Side-chain replacements in a minibinder against an anti-sigma factor antagonist

The target is an anti-sigma factor antagonist from Bacillota, or possibly one domain of it, with the sequence: MLKVGVFVARGVCRVVLNGELDVETVAQFKEVVGKIRECTLEVDMSGVSFIDSTGLKSLLDINNEWRQKGGKMLILRPQPDVAEVMRLVGLDRLLEQSTAPAGEEREE

The starting binder is a 90-residue miniprotein: SSGGLEVVNIEKKIISRKGNEVAGLLTLYLIYKGKKLEPYYPPFKVNKGDLEKSKKKIKLRVREFAKEQNLSEKAFEYLLSKILEVVEKV

Co-folded model of the target and the binder:
């Protein structure tokens, strides 16, 4: 089961996820994201208790989509277990782009 | 019959144990019809109090992988059996 909240302000869309992001729920997540027009997408994962391979692929696909549009996607507050899964499968760069905002946008 | 699929190795990492619930990650090294595939990294969650529900979810996830890799039905069944052998023992 997955609950999806959407909040929009000043060119940023925050999508708040609660539940499991997996083979049974990814379609719901993608449907919501497909309607988003903001160039910055924030995916709040603080309520995500489990993610499977299909869920992980969806995050990668959406990240690539936003980058191709000249925007960005940020992953907010992944729970420790979910963050560990993401690191173990090689999604370190996705986590790193979301946790180091102070210097990343303005590197000179 | 393996349907042309070889499971070279399966590695298991347990991430959490909370009551009857075990969550973790498998890494499978696969050769399909003589060609090495990228490693398959299925996260899993098993509730020992309802193992059949857990297996059903695992089957759905493995089916999506098999579809993406264009595995034969026999290769899918073989892969699923190997994964279930590992997760049933957690």
């Amino acid at each position: 089961m997955l609950k999806v909240g959407v909040f929009v302000a000043r060119g940023v869309c925050r999508v708040v996820l609660n539940g499991e992001l997996d083979v049974e729920t990814v379609a719901q997540f993608k449907e919501v994201v497909g309607k988003i027009r903001e160039c910055t997408l924030e995916v709040d994962m603080s309520g995500v208790s489990f993610i499977d391979s299909t869920g992980l692929k969806s995050l990668l696909d959406i990240n690539n989509e936003w980058r191709q549009k000249g925007g960005k996607m940020l992953i907010l507050r992944p729970q420790p277990d979910v963050a560990e899964v993401m690191r173990l499968v090689g999604l370190d760069r996705l986590l790193e782009q979301s946790t180091a905002p102070a210097g990343e946008e303005r590197e000179e | 019959s393996s349907g042309g699929l070889e499971v070279v190795n399966i590695e298991k990492k347990i991430i959490s144990r909370k009551g009857n619930e075990v969550a973790g990650l498998l890494t499978l090294y696969l050769i399909y019809k003589g060609k090495k595939l990228e490693p398959y990294y299925p996260p899993f969650k098993v509730n020992k109090g309802d193992l059949e529900k857990s297996k059903k979810k695992i089957k759905l996830r493995v089916r999506e992988f098999a579809k993406e890799q264009n595995l034969s039905e026999k290769a899918f069944e073989y892969l699923l059996s190997k994964i279930l052998e590992v997760v049933e023992k957690v």

The target's site combines loops carrying E20, D22, V23, E24 and S49 to D52 with helical residues that include S53, L56, K57, D81, E84, V85, L88 and V89. It thus mixes acidic and hydrophobic surfaces, which the binder faces with three strands and a helix.

All complexes here are computed models, and the outcomes are predictions drawn from them rather than measurements. Each trial makes replacements in the template, the best binder so far, and is compared with it.

1. P43T+F44M ranks worse than the starting design. In the template, binder P43 on the third strand rests against target F50, D52, S53 and V85, while binder F44 only grazes target F50. The variant cannot be placed reliably, so its contacts are unknown, but threonine may fit this surface less well than the compact proline ring.

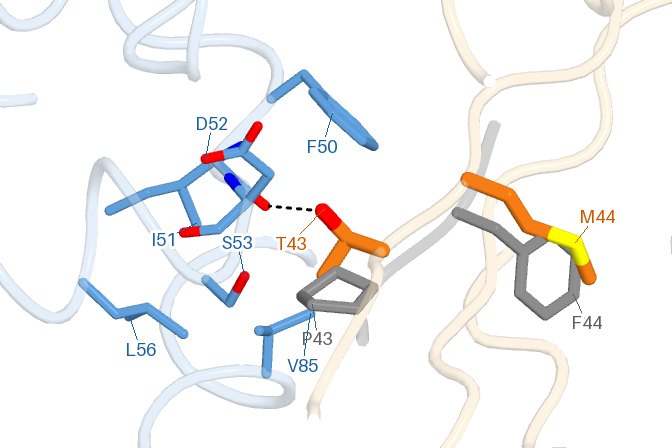
P43T+F44M is shown near target F50, D52, S53 and V85, with old side chains in gray, new ones in orange and target residues in blue. Here and below, any dashes link polar atoms that lie close in one sampled model; the discussion ignores those that don't recur across predictions.

2. S16A+K18E+E68R is strongly disfavored by the calculation and yields no dependable complex. Binder S16 and E68 are marginal contacts in the template, whereas K18 forms a salt bridge with target D81. Reversing that charge plausibly introduces repulsion, although the replacements are not tested separately.

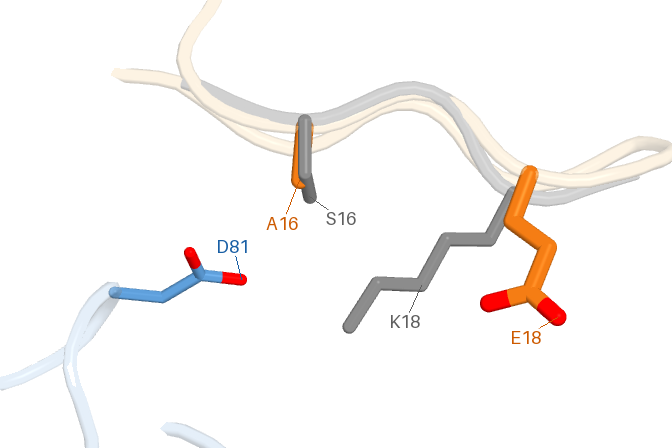
S16A+K18E is shown beside target D81, with the variant superimposed on the template's pose.

3. P43L+K57H is predicted to weaken binding, and the variant's placement is uncertain. Besides the proline, it removes binder K57, which pairs with target E20, D22 and E24. Histidine, shorter and mostly neutral, is probably a poor substitute beside these acids.

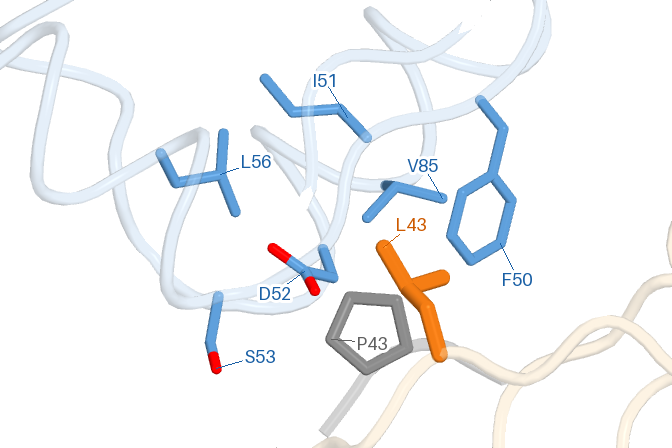
P43L is shown with target F50, D52, S53 and V85.

4. P43D+F44L ranks far worse, with no trustworthy binding arrangement. Aspartate would bring negative charge to where the proline meets target F50, V85 and the already acidic D52. Repulsion and the cost of burying a carboxylate could both contribute.

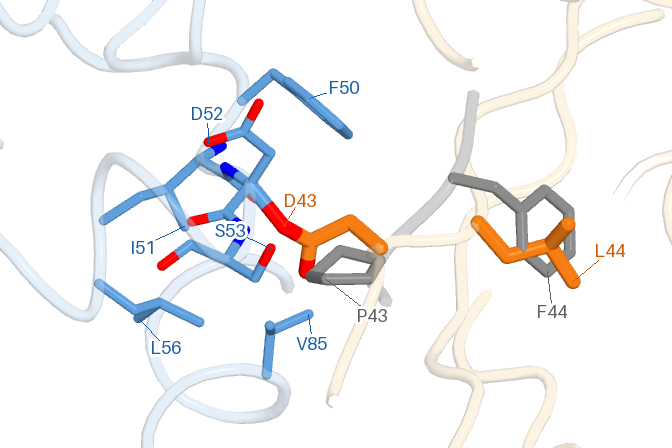
P43D+F44L appears against target F50, D52 and V85.

5. K53E+E68D leaves the ranking essentially unchanged, and the template is kept. Binder D68 loses a faint contact with target K57. The new E53 lies near the like charge of target E24, and binder K57 loses its salt bridges to target D22 and E24, apparently at little cost.

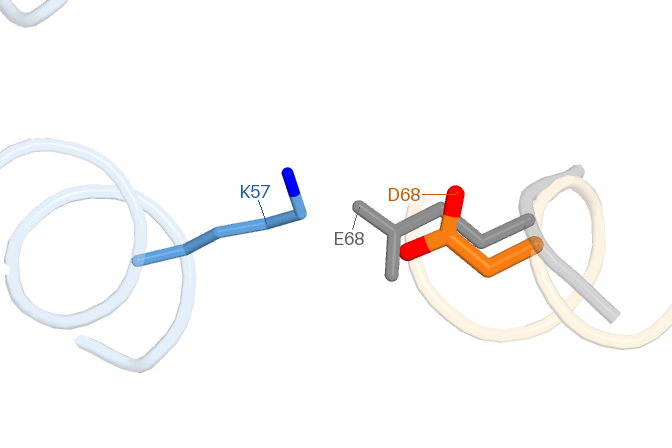
E68D is shown near target K57.

6. For P43I+L60V, the predicted effect is negative. Binder L60 lies against target V23 and E24 in the template. Valine may fall short of them, and branched isoleucine may fit the proline's place poorly, but no reliable complex is available to separate these possibilities.

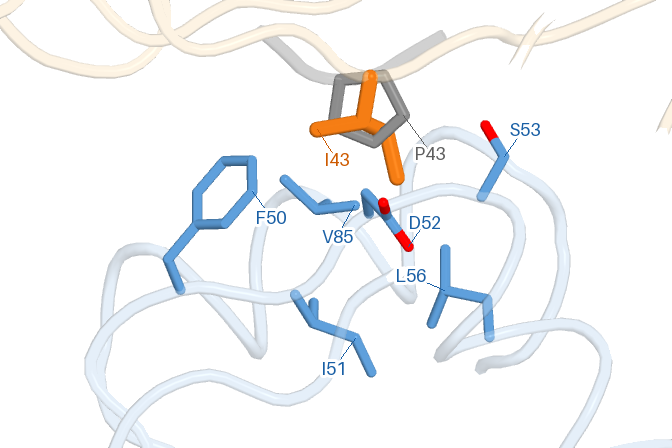
P43I is drawn with target F50, D52, S53 and V85.

7. P43T+K57W is disfavored, again without a well-defined complex. Tryptophan cannot reproduce lysine's salt bridges to the target's acidic loop. Since P43T also appears in trial 1, however, the decline cannot be assigned to tryptophan alone.

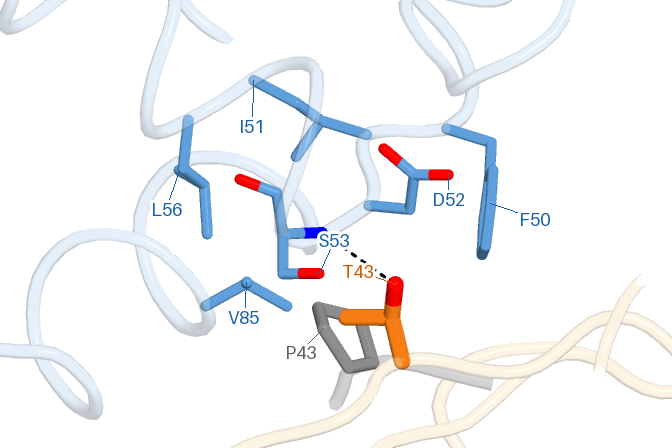
P43T is shown facing target F50, D52, S53 and V85.

8. R61Y+E64A is predicted to strengthen binding greatly and becomes the template. On the binder's first helix, Y61 trades arginine's salt bridges with target D22 and D52 for a hydrogen bond to D22, and lies against target D22, V23, F50 and D52. Binder A64 settles onto target V23, which glutamate only brushed. Aromatic packing and removal of an acid near an acidic loop may both help. The gain comes despite loss of the bridge between binder K18 and target D81.

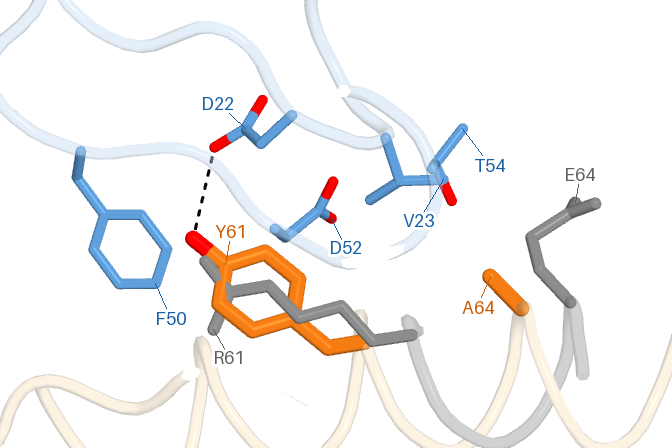
R61Y+E64A is shown with target D22, V23, F50 and D52.

9. A23K+Y61R+E77S ranks better still and is carried forward. On the second strand, where alanine scarcely reached target D81, K23 forms a salt bridge with it and a hydrogen bond to the backbone of target S49. Binder R61 recovers its earlier bridges, while position 77 stays off the interface. Lysine is a likely source of the gain, so the result need not mean that arginine is preferable to tyrosine.

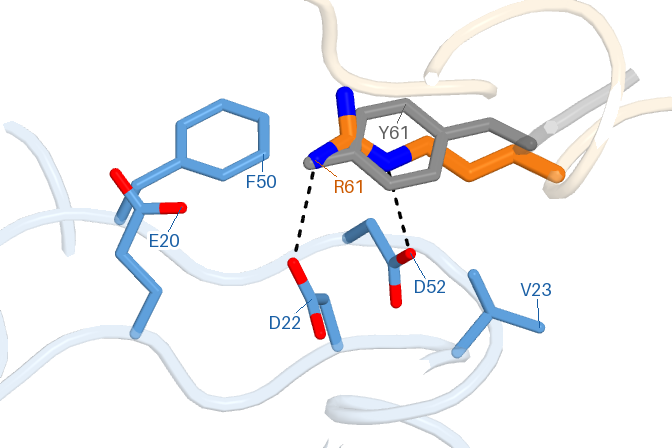
Y61R is drawn among target D22, V23, F50 and D52.

10. K13A+I15T+K23Q has a large negative predicted effect. On the first strand, A13 loses the contact with target L88, and T15 retains target E84 but not D81. Binder Q23 preserves the hydrogen bond to target S49 without the salt bridge. Lost charge pairing and thinner packing probably share the responsibility.

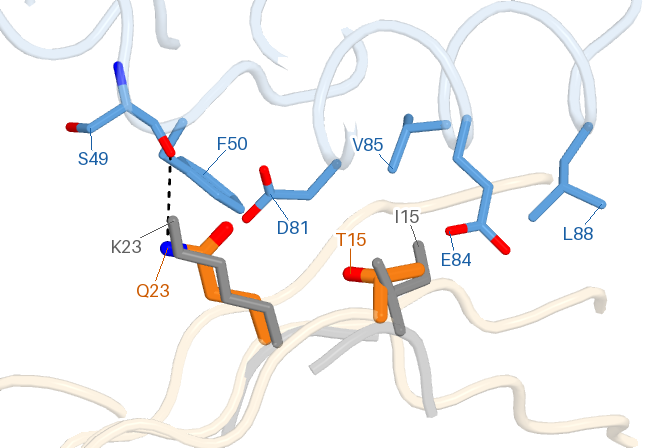
I15T+K23Q is shown with target S49, F50, D81 and E84.

11. K23L+E68H ranks far below the template. Binder L23 touches target F50 and D81 but makes neither of lysine's polar interactions, and H68 loses glutamate's contact with target K57. Binder K18 regains its bridge to target D81, which is evidently not enough to compensate.

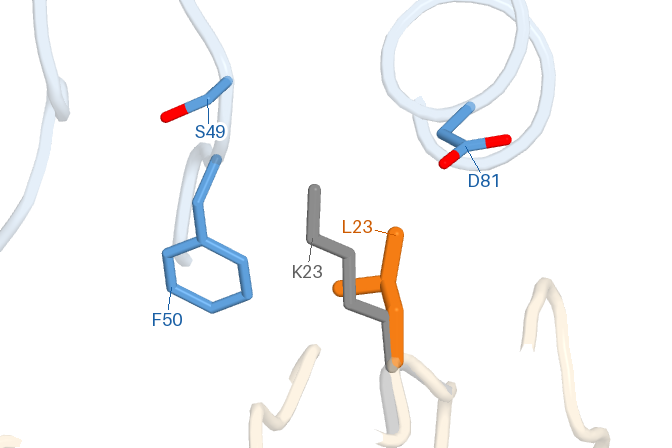
K23L appears beside target S49, F50 and D81.

12. K23H+Y41F+P43V is predicted to weaken binding. Binder H23 offers target D81 a hydrogen bond in place of a salt bridge, and V43 loses proline's contacts with target I51, S53 and L56. Binder F41 keeps both the backbone hydrogen bond to target S53 and the packing against V89, making it the least likely cause.

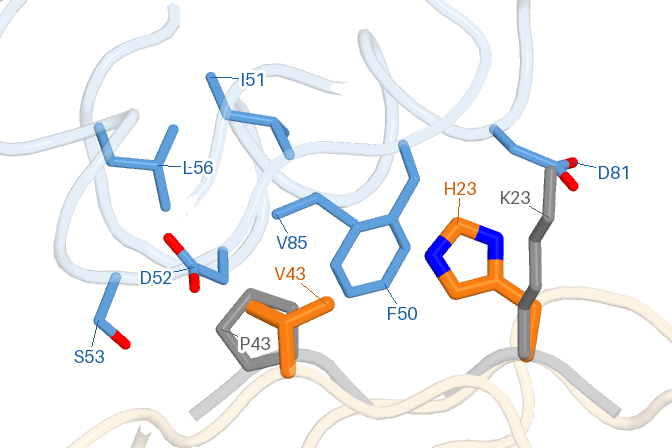
K23H+P43V is shown with target F50, D52, S53, D81 and V85.

13. L25Y+K45I is heavily disfavored. Binder L25 covers target L88 and V89, whereas tyrosine gives up V89 and hydrogen-bonds to target E84. Binder I45 still meets target F50 but lacks lysine's bridge to target E20. Several neighboring packing contacts also disappear, suggesting a poorer fit across the strands.

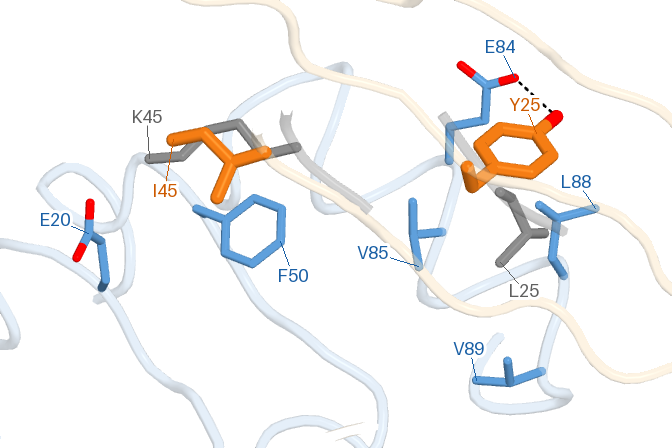
L25Y+K45I is drawn with target E20, F50, E84, L88 and V89.

14. With P42F+R61Y, the predicted effect is positive, and this variant becomes the template. Binder Y61 again exchanges arginine's salt bridges for a hydrogen bond and added packing at target D22, and binder K57 regains its bridge to that residue. F42, like the proline before it, only skims target S53. The parallel with trial 8 points to tyrosine, although neither trial isolates it.

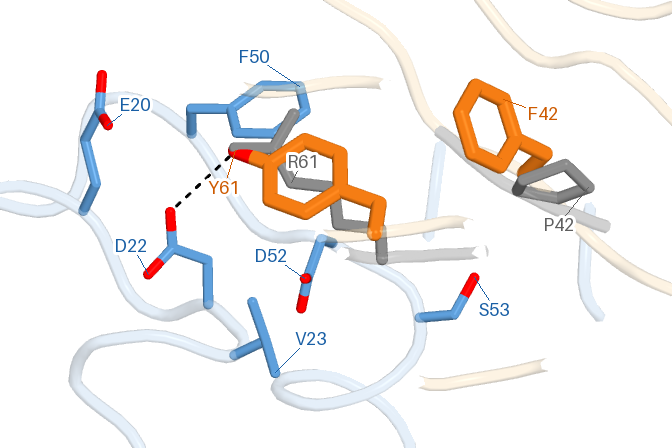
P42F+R61Y is shown near target D22, V23, F50, D52 and S53.

15. L25M+K57Y+Y61A ranks far worse. Binder M25 preserves the contacts with target L88 and V89, but A61 hardly reaches the target. Y57 takes over much of the vacated surface and hydrogen-bonds to target D52, at the expense of lysine's bridges to target D22 and E24. A ring at 57 seems unable to replace the combination of K57 and Y61.

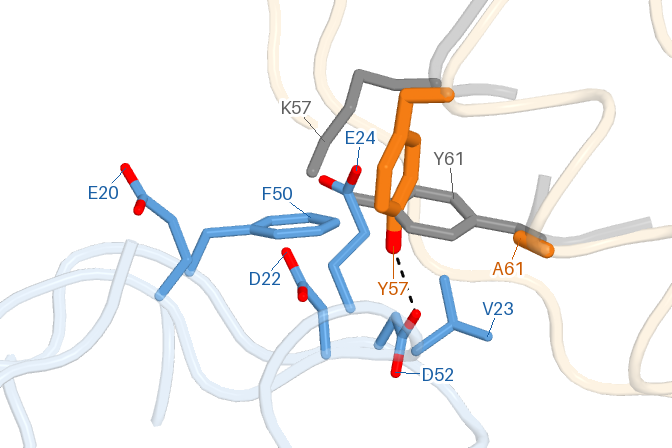
K57Y+Y61A appears with target D22, V23, E24, F50 and D52.

16. I15L+Y61F is disfavored by the calculation. Binder F61 covers the same residues as tyrosine but cannot hydrogen-bond to target D22. Binder I15 contacts target D81, E84, V85 and L88, of which leucine retains only E84. Either the missing hydroxyl or the altered branching could account for the decline.

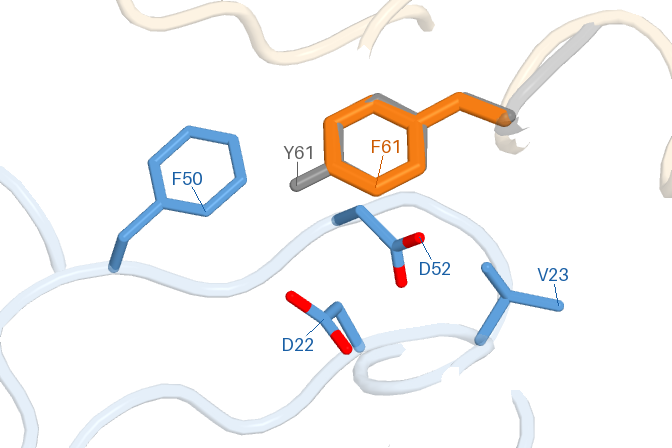
Y61F is shown against target D22, V23, F50 and D52.

17. F42W+F44Y+L60F is predicted to weaken binding substantially. Binder positions 42 and 44 remain peripheral, while F60 adds target V23 to leucine's contact with target E24. Meanwhile, binder Y61 loses target F50 and D52, and binder K57 loses its bridge to target D22 but gains one to E20. The larger ring at 60 may be displacing its neighbors.

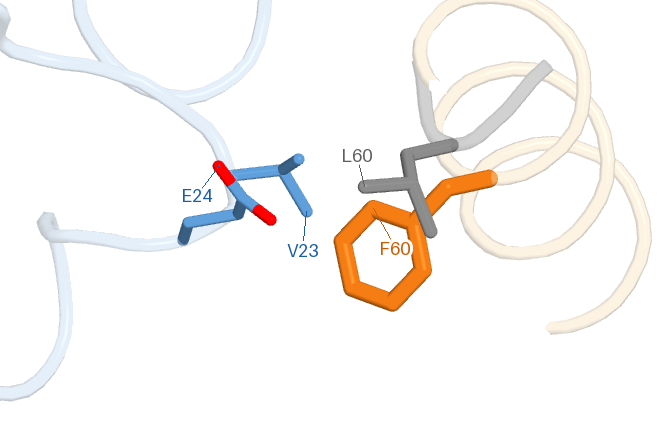
L60F is drawn beside target V23 and E24.

The best design overall comes from trial 14. It differs from the start by A23K+P42F+R61Y+E64A+E77S, ranks far better, and has a confidently predicted interface. Its sequence is: SSGGLEVVNIEKKIISRKGNEVKGLLTLYLIYKGKKLEPYYFPFKVNKGDLEKSKKKIKLYVRAFAKEQNLSEKAFSYLLSKILEVVEKV

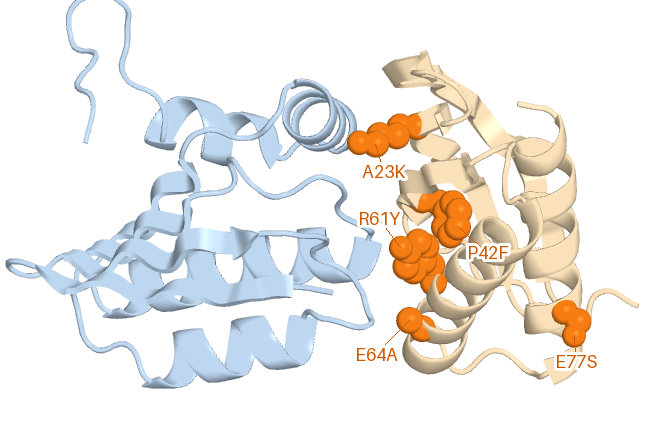
The whole final complex shows the target in pale blue and the binder in pale orange, with side chains that differ from the start as orange spheres.

The predictions favor a binder that covers this target's hydrophobic patches while offering positive charges or hydrogen bonds to its acids, although each positional preference is inferred from combined replacements. On the binder's helix, they favor tyrosine at 61, with its ring against target V23 and F50 and its hydroxyl at target D22. Lysine at 57 serves the acidic loop, supported by leucine at 60 and a small, neutral residue at 64.

On the strands, the favored pattern is lysine at 23 for target D81 and S49, lysine at 45 for target E20, and proline at 43 against target F50, D52, S53 and V85. Binder K13, I15, L25 and Y41 supply packing along the target helix bearing V85, L88 and V89. The calculations argue against replacing binder P43, placing acids at 18 or 43, removing the positive charge at 23, 45 or 57, trimming 13, 15 or 61, and introducing bulky rings at 25 or 60.